The target is the PduH protein from Carnobacteriaceae.

Target sequence: MSIYAQKKPTINIWLDDKIDEKDIQEICYGIEEEGIPFSVAYKSSNHNAVTLSYQAALESDLLVGIGGTATEFVLHYKHLPTERFLYRLNRKQETTPRELRILGSNAAKLVKGEPFIVSSVFEKSF

Starting minibinder sequence: MTDEEKLKELKELVKKNADPEYSSNPENLPEKVENSDKIFEIVKELLPEYADGISVLELKKILQ

Here is the predicted structure of the unmutated complex.
């Protein structure tokens, strides 16, 4: 039996090295509330959050990636073009726990094929 | 559009996105996102008490 055959599929959260783990806590709670597994990785690159989220989605067996930088969080899906991210949360002002929670919940809803939570705080690429 | 026309469009978009076969099909994802944006724009104008976030399924219940 190959040990790699037992990896659990996850939503992938890829972060640059300027984000504290506490900054994504509410995102993680939003995903957990929906019952979807996730993983967190730090990437030492100068990629923006759109690129991080897309690359995270490419490596996700659940096809969903969240990219995070000091200035933004982005939700992406593997089978969309790179610049066609689904939602972006801009961190220029202090973000609220509710905004972070909704981003996580929508990532999980994307996996589950459920309708999204609609909210004023998200920017879209389209 | 009149408020009545906007409310009709809201109900149609909510019904469409709440349909499990539609919402779970990845081929519909770009349209699903666009529908969600249209839903939010109408919610912001006609139902501002929900503008901080509401699920489409909860919104469907409110509109019944």

All structures and effects on binding described here are computed estimates, presumably reasonable but not measured.

The first variant carries Ala18→Asp in helix 1 of the binder, where alanine only grazes target Pro115. The mutation is predicted to make a poorer binder than the starting design, which remains the current lead. Aspartate stays just as marginal, while binder Ser24 and Leu57 lose their packing against target Gly113 and Pro115, respectively. A charge with no partner may unsettle this edge of the interface.

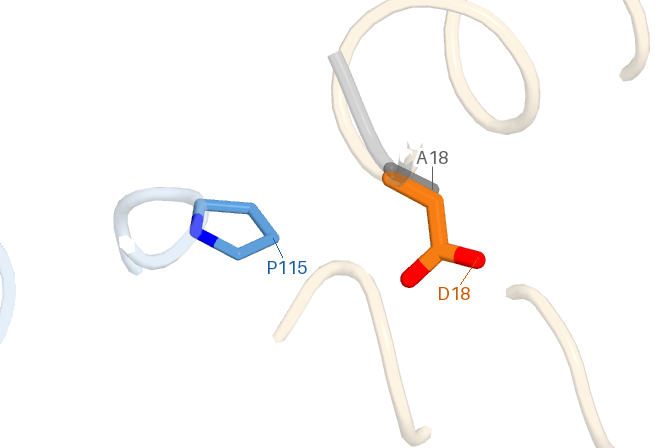
Binder Ala18→Asp is shown near target Pro115, with the old side chain in gray, the new one in orange and the target in blue. These views use one predicted model apiece and draw its polar contacts as dashes; only those that persist from model to model count as bonds in the text.

Leu29→Pro, in helix 3, replaces a leucine nestled against target Tyr77, Leu110 and Phe116. The binder with this mutation is expected to underperform the current lead by a wide margin. No reliable bound arrangement emerges. Proline probably both strains the helix and leaves a hydrophobic patch of the target poorly covered.

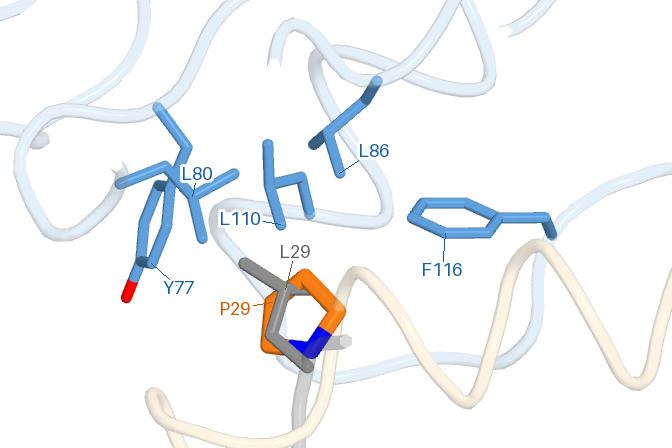
Binder Leu29→Pro is shown with target Tyr77, Leu80, Leu86, Leu110 and Phe116.

Pro26→Lys changes a residue earlier in helix 3 that rests against target Tyr77. Against the target, this variant is predicted to perform better, and it becomes the current lead. Lysine keeps the Tyr77 contact, reaches target Leu110 and forms a hydrogen bond to its backbone. The likely advantage is a long side chain that offers both a hydrocarbon stem for packing and a hydrogen bond donor at its tip.

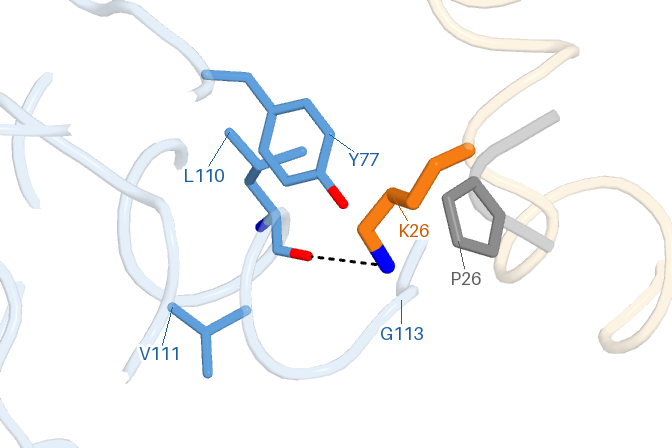
Binder Pro26→Lys is shown with target Tyr77, Leu110, Val111 and Gly113.

Lys32→Arg alters a helix 3 lysine that lies against target Pro115 and Phe116 and hydrogen-bonds to the backbone of Glu114. The predicted direction for binding is downward. Arginine keeps that bond and the Phe116 contact but leaves Pro115. Binder Ser23 also loses its bond to target Glu114, and Ser24 its packing against target Gly113. The charge is unchanged, so the broader tip of arginine may be what disturbs the fit.

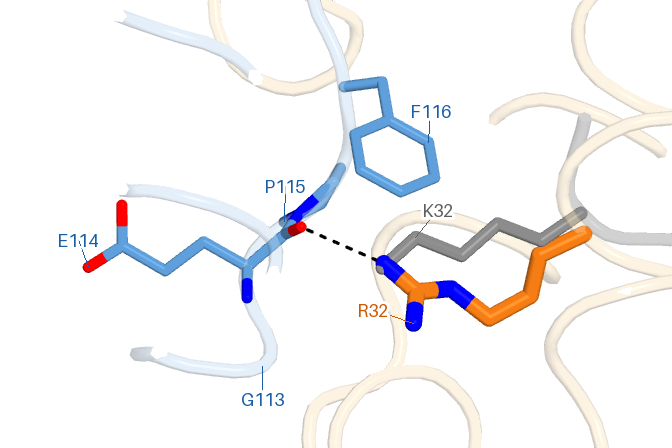
Binder Lys32→Arg is shown with target Gly113, Glu114, Pro115 and Phe116.

Pro30→Lys replaces a helix 3 proline that touches target Phe126. The prediction is a poorer binder than the current lead. Lysine still meets Phe126 but sits close to target Arg84, and binder Lys32 loses contact with target Pro115. Repulsion between the new lysine and Arg84 is a plausible cause.

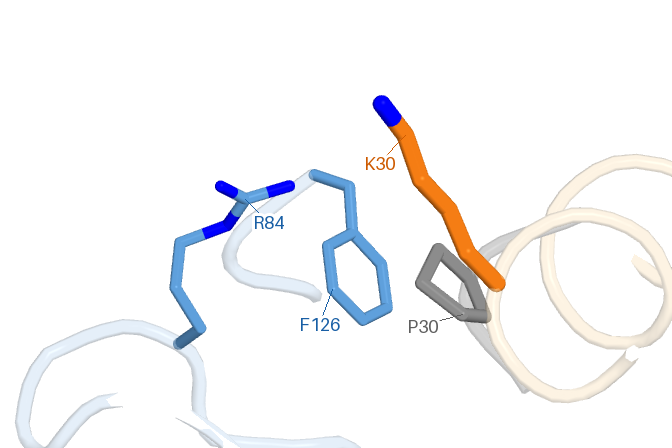
Binder Pro30→Lys is shown with target Arg84 and Phe126.

In helix 4, Leu57→Phe changes a side chain that leans on target Pro115. This binder is predicted to fall far short of the current lead. Phenylalanine still touches Pro115, but hydrogen bonds from binder Ser23 to target Glu114 and from binder Val56 to target Phe116 disappear, as does the contact of binder Val33 with target Tyr87. The rigid ring may push the surfaces out of register.

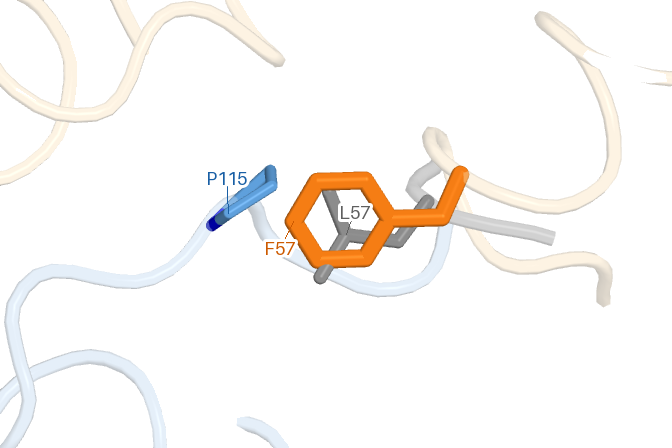
Binder Leu57→Phe is shown with target Pro115.

Lys32→Ala shortens the side chain that spans target Glu114, Pro115 and Phe116. The variant is computed to perform worse against the target than the current lead. Alanine makes no lasting contact. Binder Ser23 gains a contact with target Pro115 but loses its bond to Glu114, and binder Ser24 no longer packs against target Gly113. The reach of lysine apparently helps seat these neighbors too.

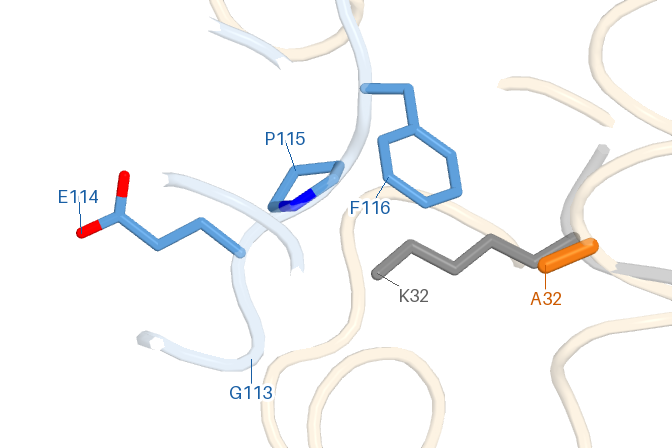
Binder Lys32→Ala is shown with target Gly113, Glu114, Pro115 and Phe116.

Lys16→Ile changes a helix 1 residue that has no persistent contact with the target. Predicted binding moves upward, and the mutation joins Pro26→Lys in the current lead. Isoleucine makes no steady contact either, so the interface does not explain the gain. An effect on the binder's own fold is possible.

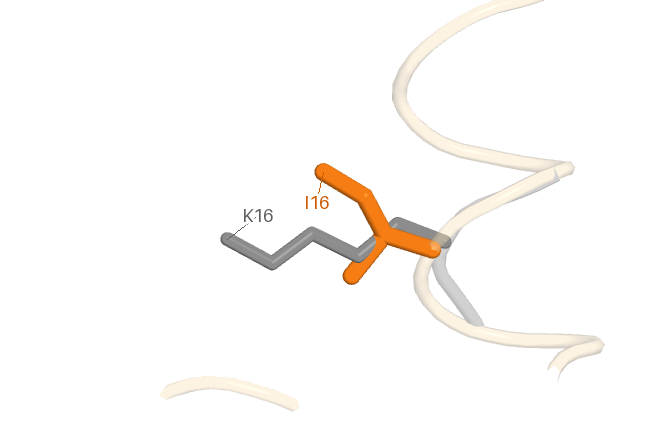
Binder Lys16→Ile is shown, with no target residue near enough to draw.

Val56→Leu enlarges a helix 4 residue that touches target Pro115 and shares a backbone hydrogen bond with Phe116. The result is predicted to be a much poorer binder than the current lead. Leucine keeps the Pro115 contact, but the backbone bond is lost and binder Leu57 parts from Pro115. The longer side chain probably holds the two backbones apart.

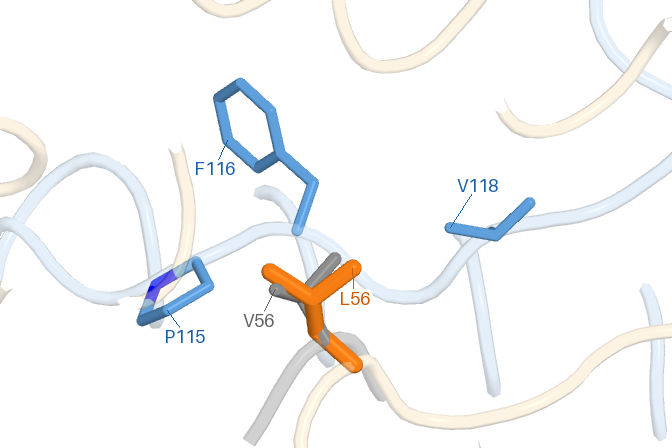
Binder Val56→Leu is shown with target Pro115, Phe116 and Val118.

Asp52→Tyr replaces a binder loop residue that holds target Arg98 through a salt bridge, a backbone hydrogen bond and packing. The binder with tyrosine is expected to underperform the current lead. Only the packing survives, which suggests that a neutral ring cannot substitute for a negative charge beside this arginine.

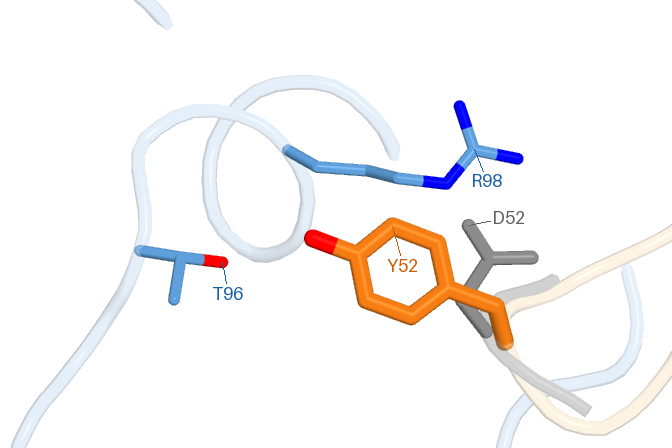
Binder Asp52→Tyr is shown with target Thr96 and Arg98.

Lys32→Phe puts an aromatic ring in place of the lysine that bonds to target Glu114 and lies along Pro115 and Phe116. Against the target, the variant is predicted to perform far worse than the current lead. The ring keeps both packing contacts but cannot donate the hydrogen bond. Binder Ser23 loses its own bond to Glu114, and binder Ser24 and Leu29 lose packing against target Gly113 and Phe116, respectively. Taken with arginine and alanine, this suggests that the site favors a long, slender side chain with a small polar tip.

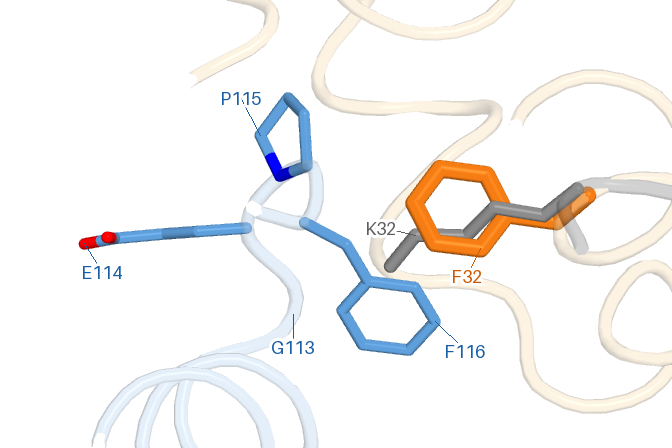
Binder Lys32→Phe is shown with target Gly113, Glu114, Pro115 and Phe116.

Val56→Pro returns to the valine that contacts target Pro115 and pairs with the backbone of Phe116. The computed effect on binding is downward. Proline still touches Pro115 but has no amide hydrogen to donate, and the backbone bond disappears. Binder Val33 gains contact with target Phe116, while binder Phe40 and Asp52 lose packing against target Val118 and Arg98. Both replacements for valine break the same bond, making it the likely common cause.

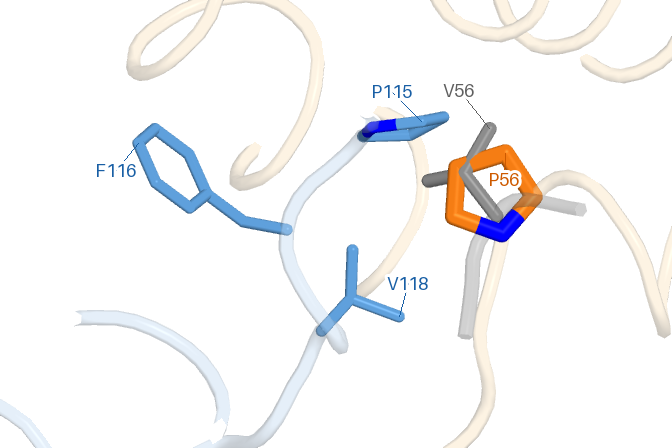
Binder Val56→Pro is shown with target Pro115, Phe116 and Val118.

Leu57→His exchanges the leucine against target Pro115 for a polar ring. The mutation is predicted to give a much poorer binder than the current lead. Histidine retains the contact and binder Val33 picks up target Phe116, but the backbone bond between binder Val56 and Phe116 is lost. As with phenylalanine, a flat ring here seems to disrupt the neighboring backbone pairing.

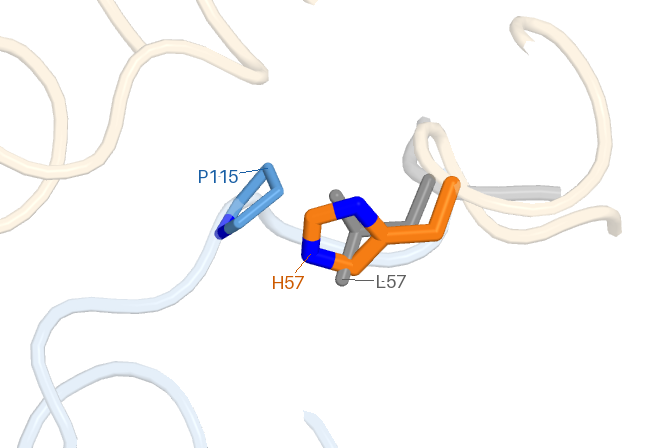
Binder Leu57→His is shown with target Pro115.

Asp37→Trp replaces a helix 3 aspartate that contacts target Lys124 and forms a salt bridge with it. The binder with this mutation is predicted to outbind the current lead and takes its place. Tryptophan lies against Lys124, and binder Glu34 takes over the salt bridge, although binder Val33 loses contact with target Tyr87. The benefit may come from engaging both parts of the lysine, with a broad ring for its stem and a carboxylate for its charge.

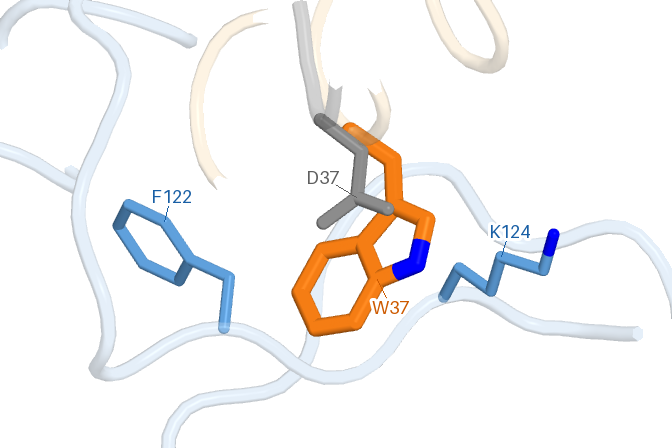
Binder Asp37→Trp is shown with target Phe122 and Lys124.

Asn17→Glu adds a charge to helix 1, where asparagine only brushes target Pro115. The variant is expected to perform far worse than the current lead. Glutamate remains peripheral, but contacts shift elsewhere. Binder Ser23 moves its hydrogen bond from target Glu114 to Gly113, Leu29 reaches target Leu80, and Ser36 bonds to target Tyr87. Meanwhile, binder Glu34 loses its salt bridge to target Lys124, and Asp52 its backbone bond to target Arg98. The binder may be seated differently, though the local contact does not explain why.

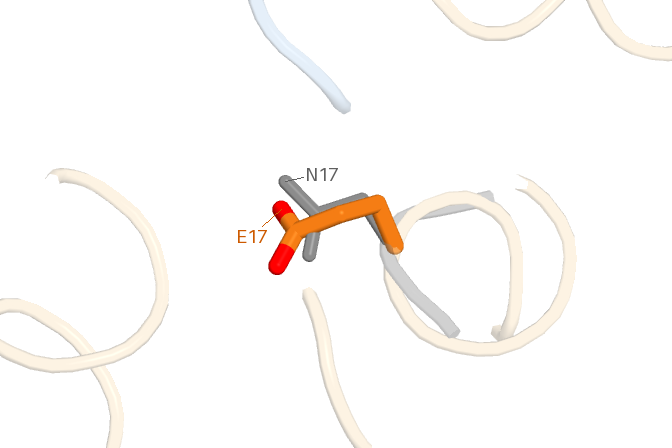
Binder Asn17→Glu is shown, with no target residue near enough to draw.

Trp37→Glu puts an acid in place of the ring resting on target Lys124. Predicted binding goes down relative to the current lead. Glutamate contacts Lys124 and forms a salt bridge with it, while binder Glu34 loses its own. New contacts from binder Lys32 to target Pro115 and from binder Val33 to target Tyr87 do not compensate. Like the original aspartate, glutamate seems to offer less than tryptophan and Glu34 together.

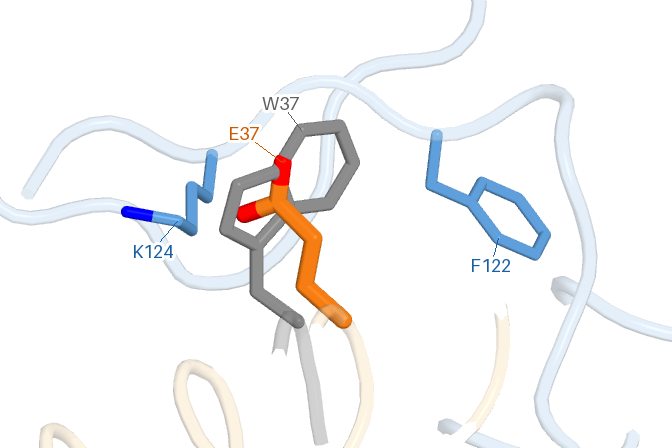
Binder Trp37→Glu is shown with target Phe122 and Lys124.

Phe40→Met changes a helix 3 residue that covers target Val118, Ser119 and Ser120. The resulting binder is predicted to be on par with the current lead, which keeps phenylalanine. Methionine covers the same residues. Binder Trp37 adds contacts with target Tyr87 and Glu123, and binder Lys44 with target Ser120, but binder Asp52 loses its backbone bond to target Arg98. Hydrophobic bulk appears to matter more here than aromaticity.

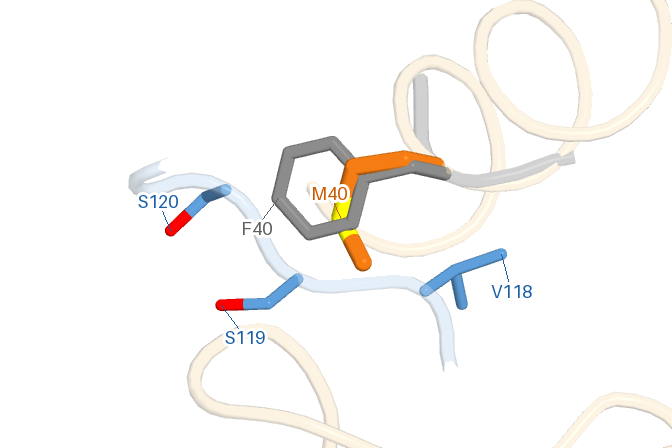
Binder Phe40→Met is shown with target Val118, Ser119 and Ser120.

Leu57→Ile moves the branch point of the side chain touching target Pro115. This binder is computed to underperform the current lead. Isoleucine keeps the contact, while binder Trp37 gains target Glu123 and binder Glu34 loses its salt bridge to target Lys124. These distant changes give no clear cause, but the milder penalty than with either ring suggests a preference for aliphatic shapes, especially that of leucine.

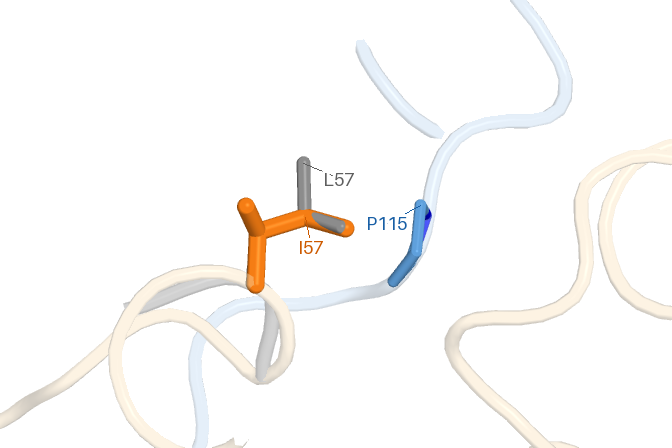
Binder Leu57→Ile is shown with target Pro115.

Ile39→Phe enlarges a helix 3 side chain that sits against target Val118. Against the target, this variant is predicted to perform far worse than the current lead. It cannot be placed on the target with confidence, so its contacts are unknown. The ring may be too large for the space that isoleucine fills.

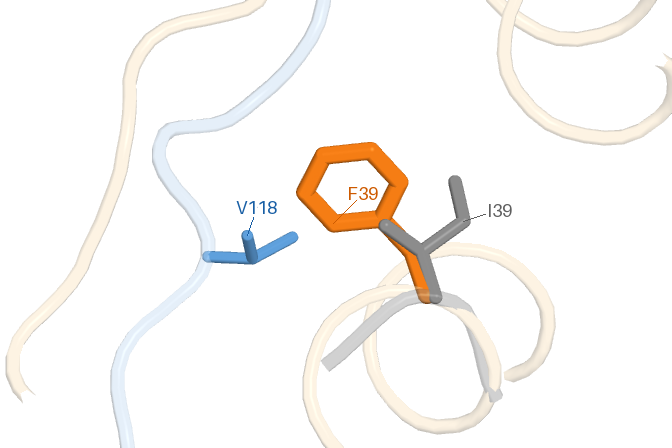
Binder Ile39→Phe is shown with target Val118, with the variant laid onto the earlier design's pose.

The best design overall carries Lys16→Ile/Pro26→Lys/Asp37→Trp. Its interface is modelled with confidence, and it is predicted to bind far better than the starting design.

Final sequence: MTDEEKLKELKELVKINADPEYSSNKENLPEKVENSWKIFEIVKELLPEYADGISVLELKKILQ

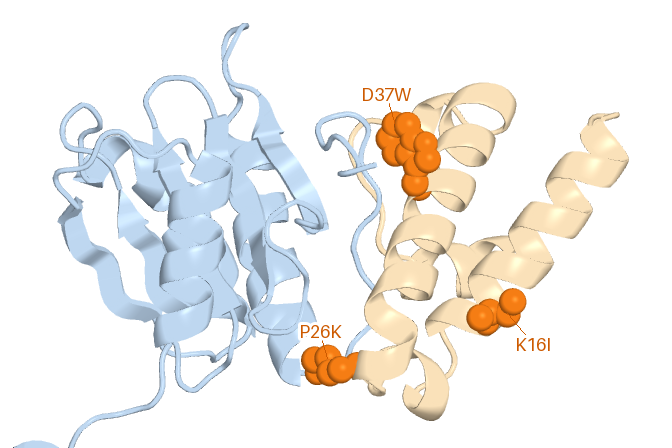
The final complex is shown with the target in pale blue, the binder in pale orange and the side chains of Lys16→Ile/Pro26→Lys/Asp37→Trp as orange spheres.

The predictions favor a binder that closely follows the target loop from Gly113 to Ser120. Binder Ser24, Val56 and Ile54 pair with the backbones of target Gly113, Phe116 and Val118, respectively, while binder Ser23 and Lys32 bond to the backbone of target Glu114. Among the residues tried, this arrangement is best served by slender lysine at binder position 32, compact valine at 56 and leucine at 57. Hydrophobic cover comes from binder Leu29, against target Tyr77, Leu86, Leu110 and Phe116, and from binder Ile39 and either phenylalanine or methionine at 40, against target Val118.

Around this center, the predictions favor lysine at binder position 26 to reach target Leu110, aspartate at 52 for target Arg98, and tryptophan at 37 working with Glu34 on target Lys124. Isoleucine at 16 is also favored, without an evident interface role. They argue against proline at binder positions 29 and 56, a longer side chain at 56, rings at 32, 39, 52 and 57, a positive charge at 30 near target Arg84, and acids at 17 and 18.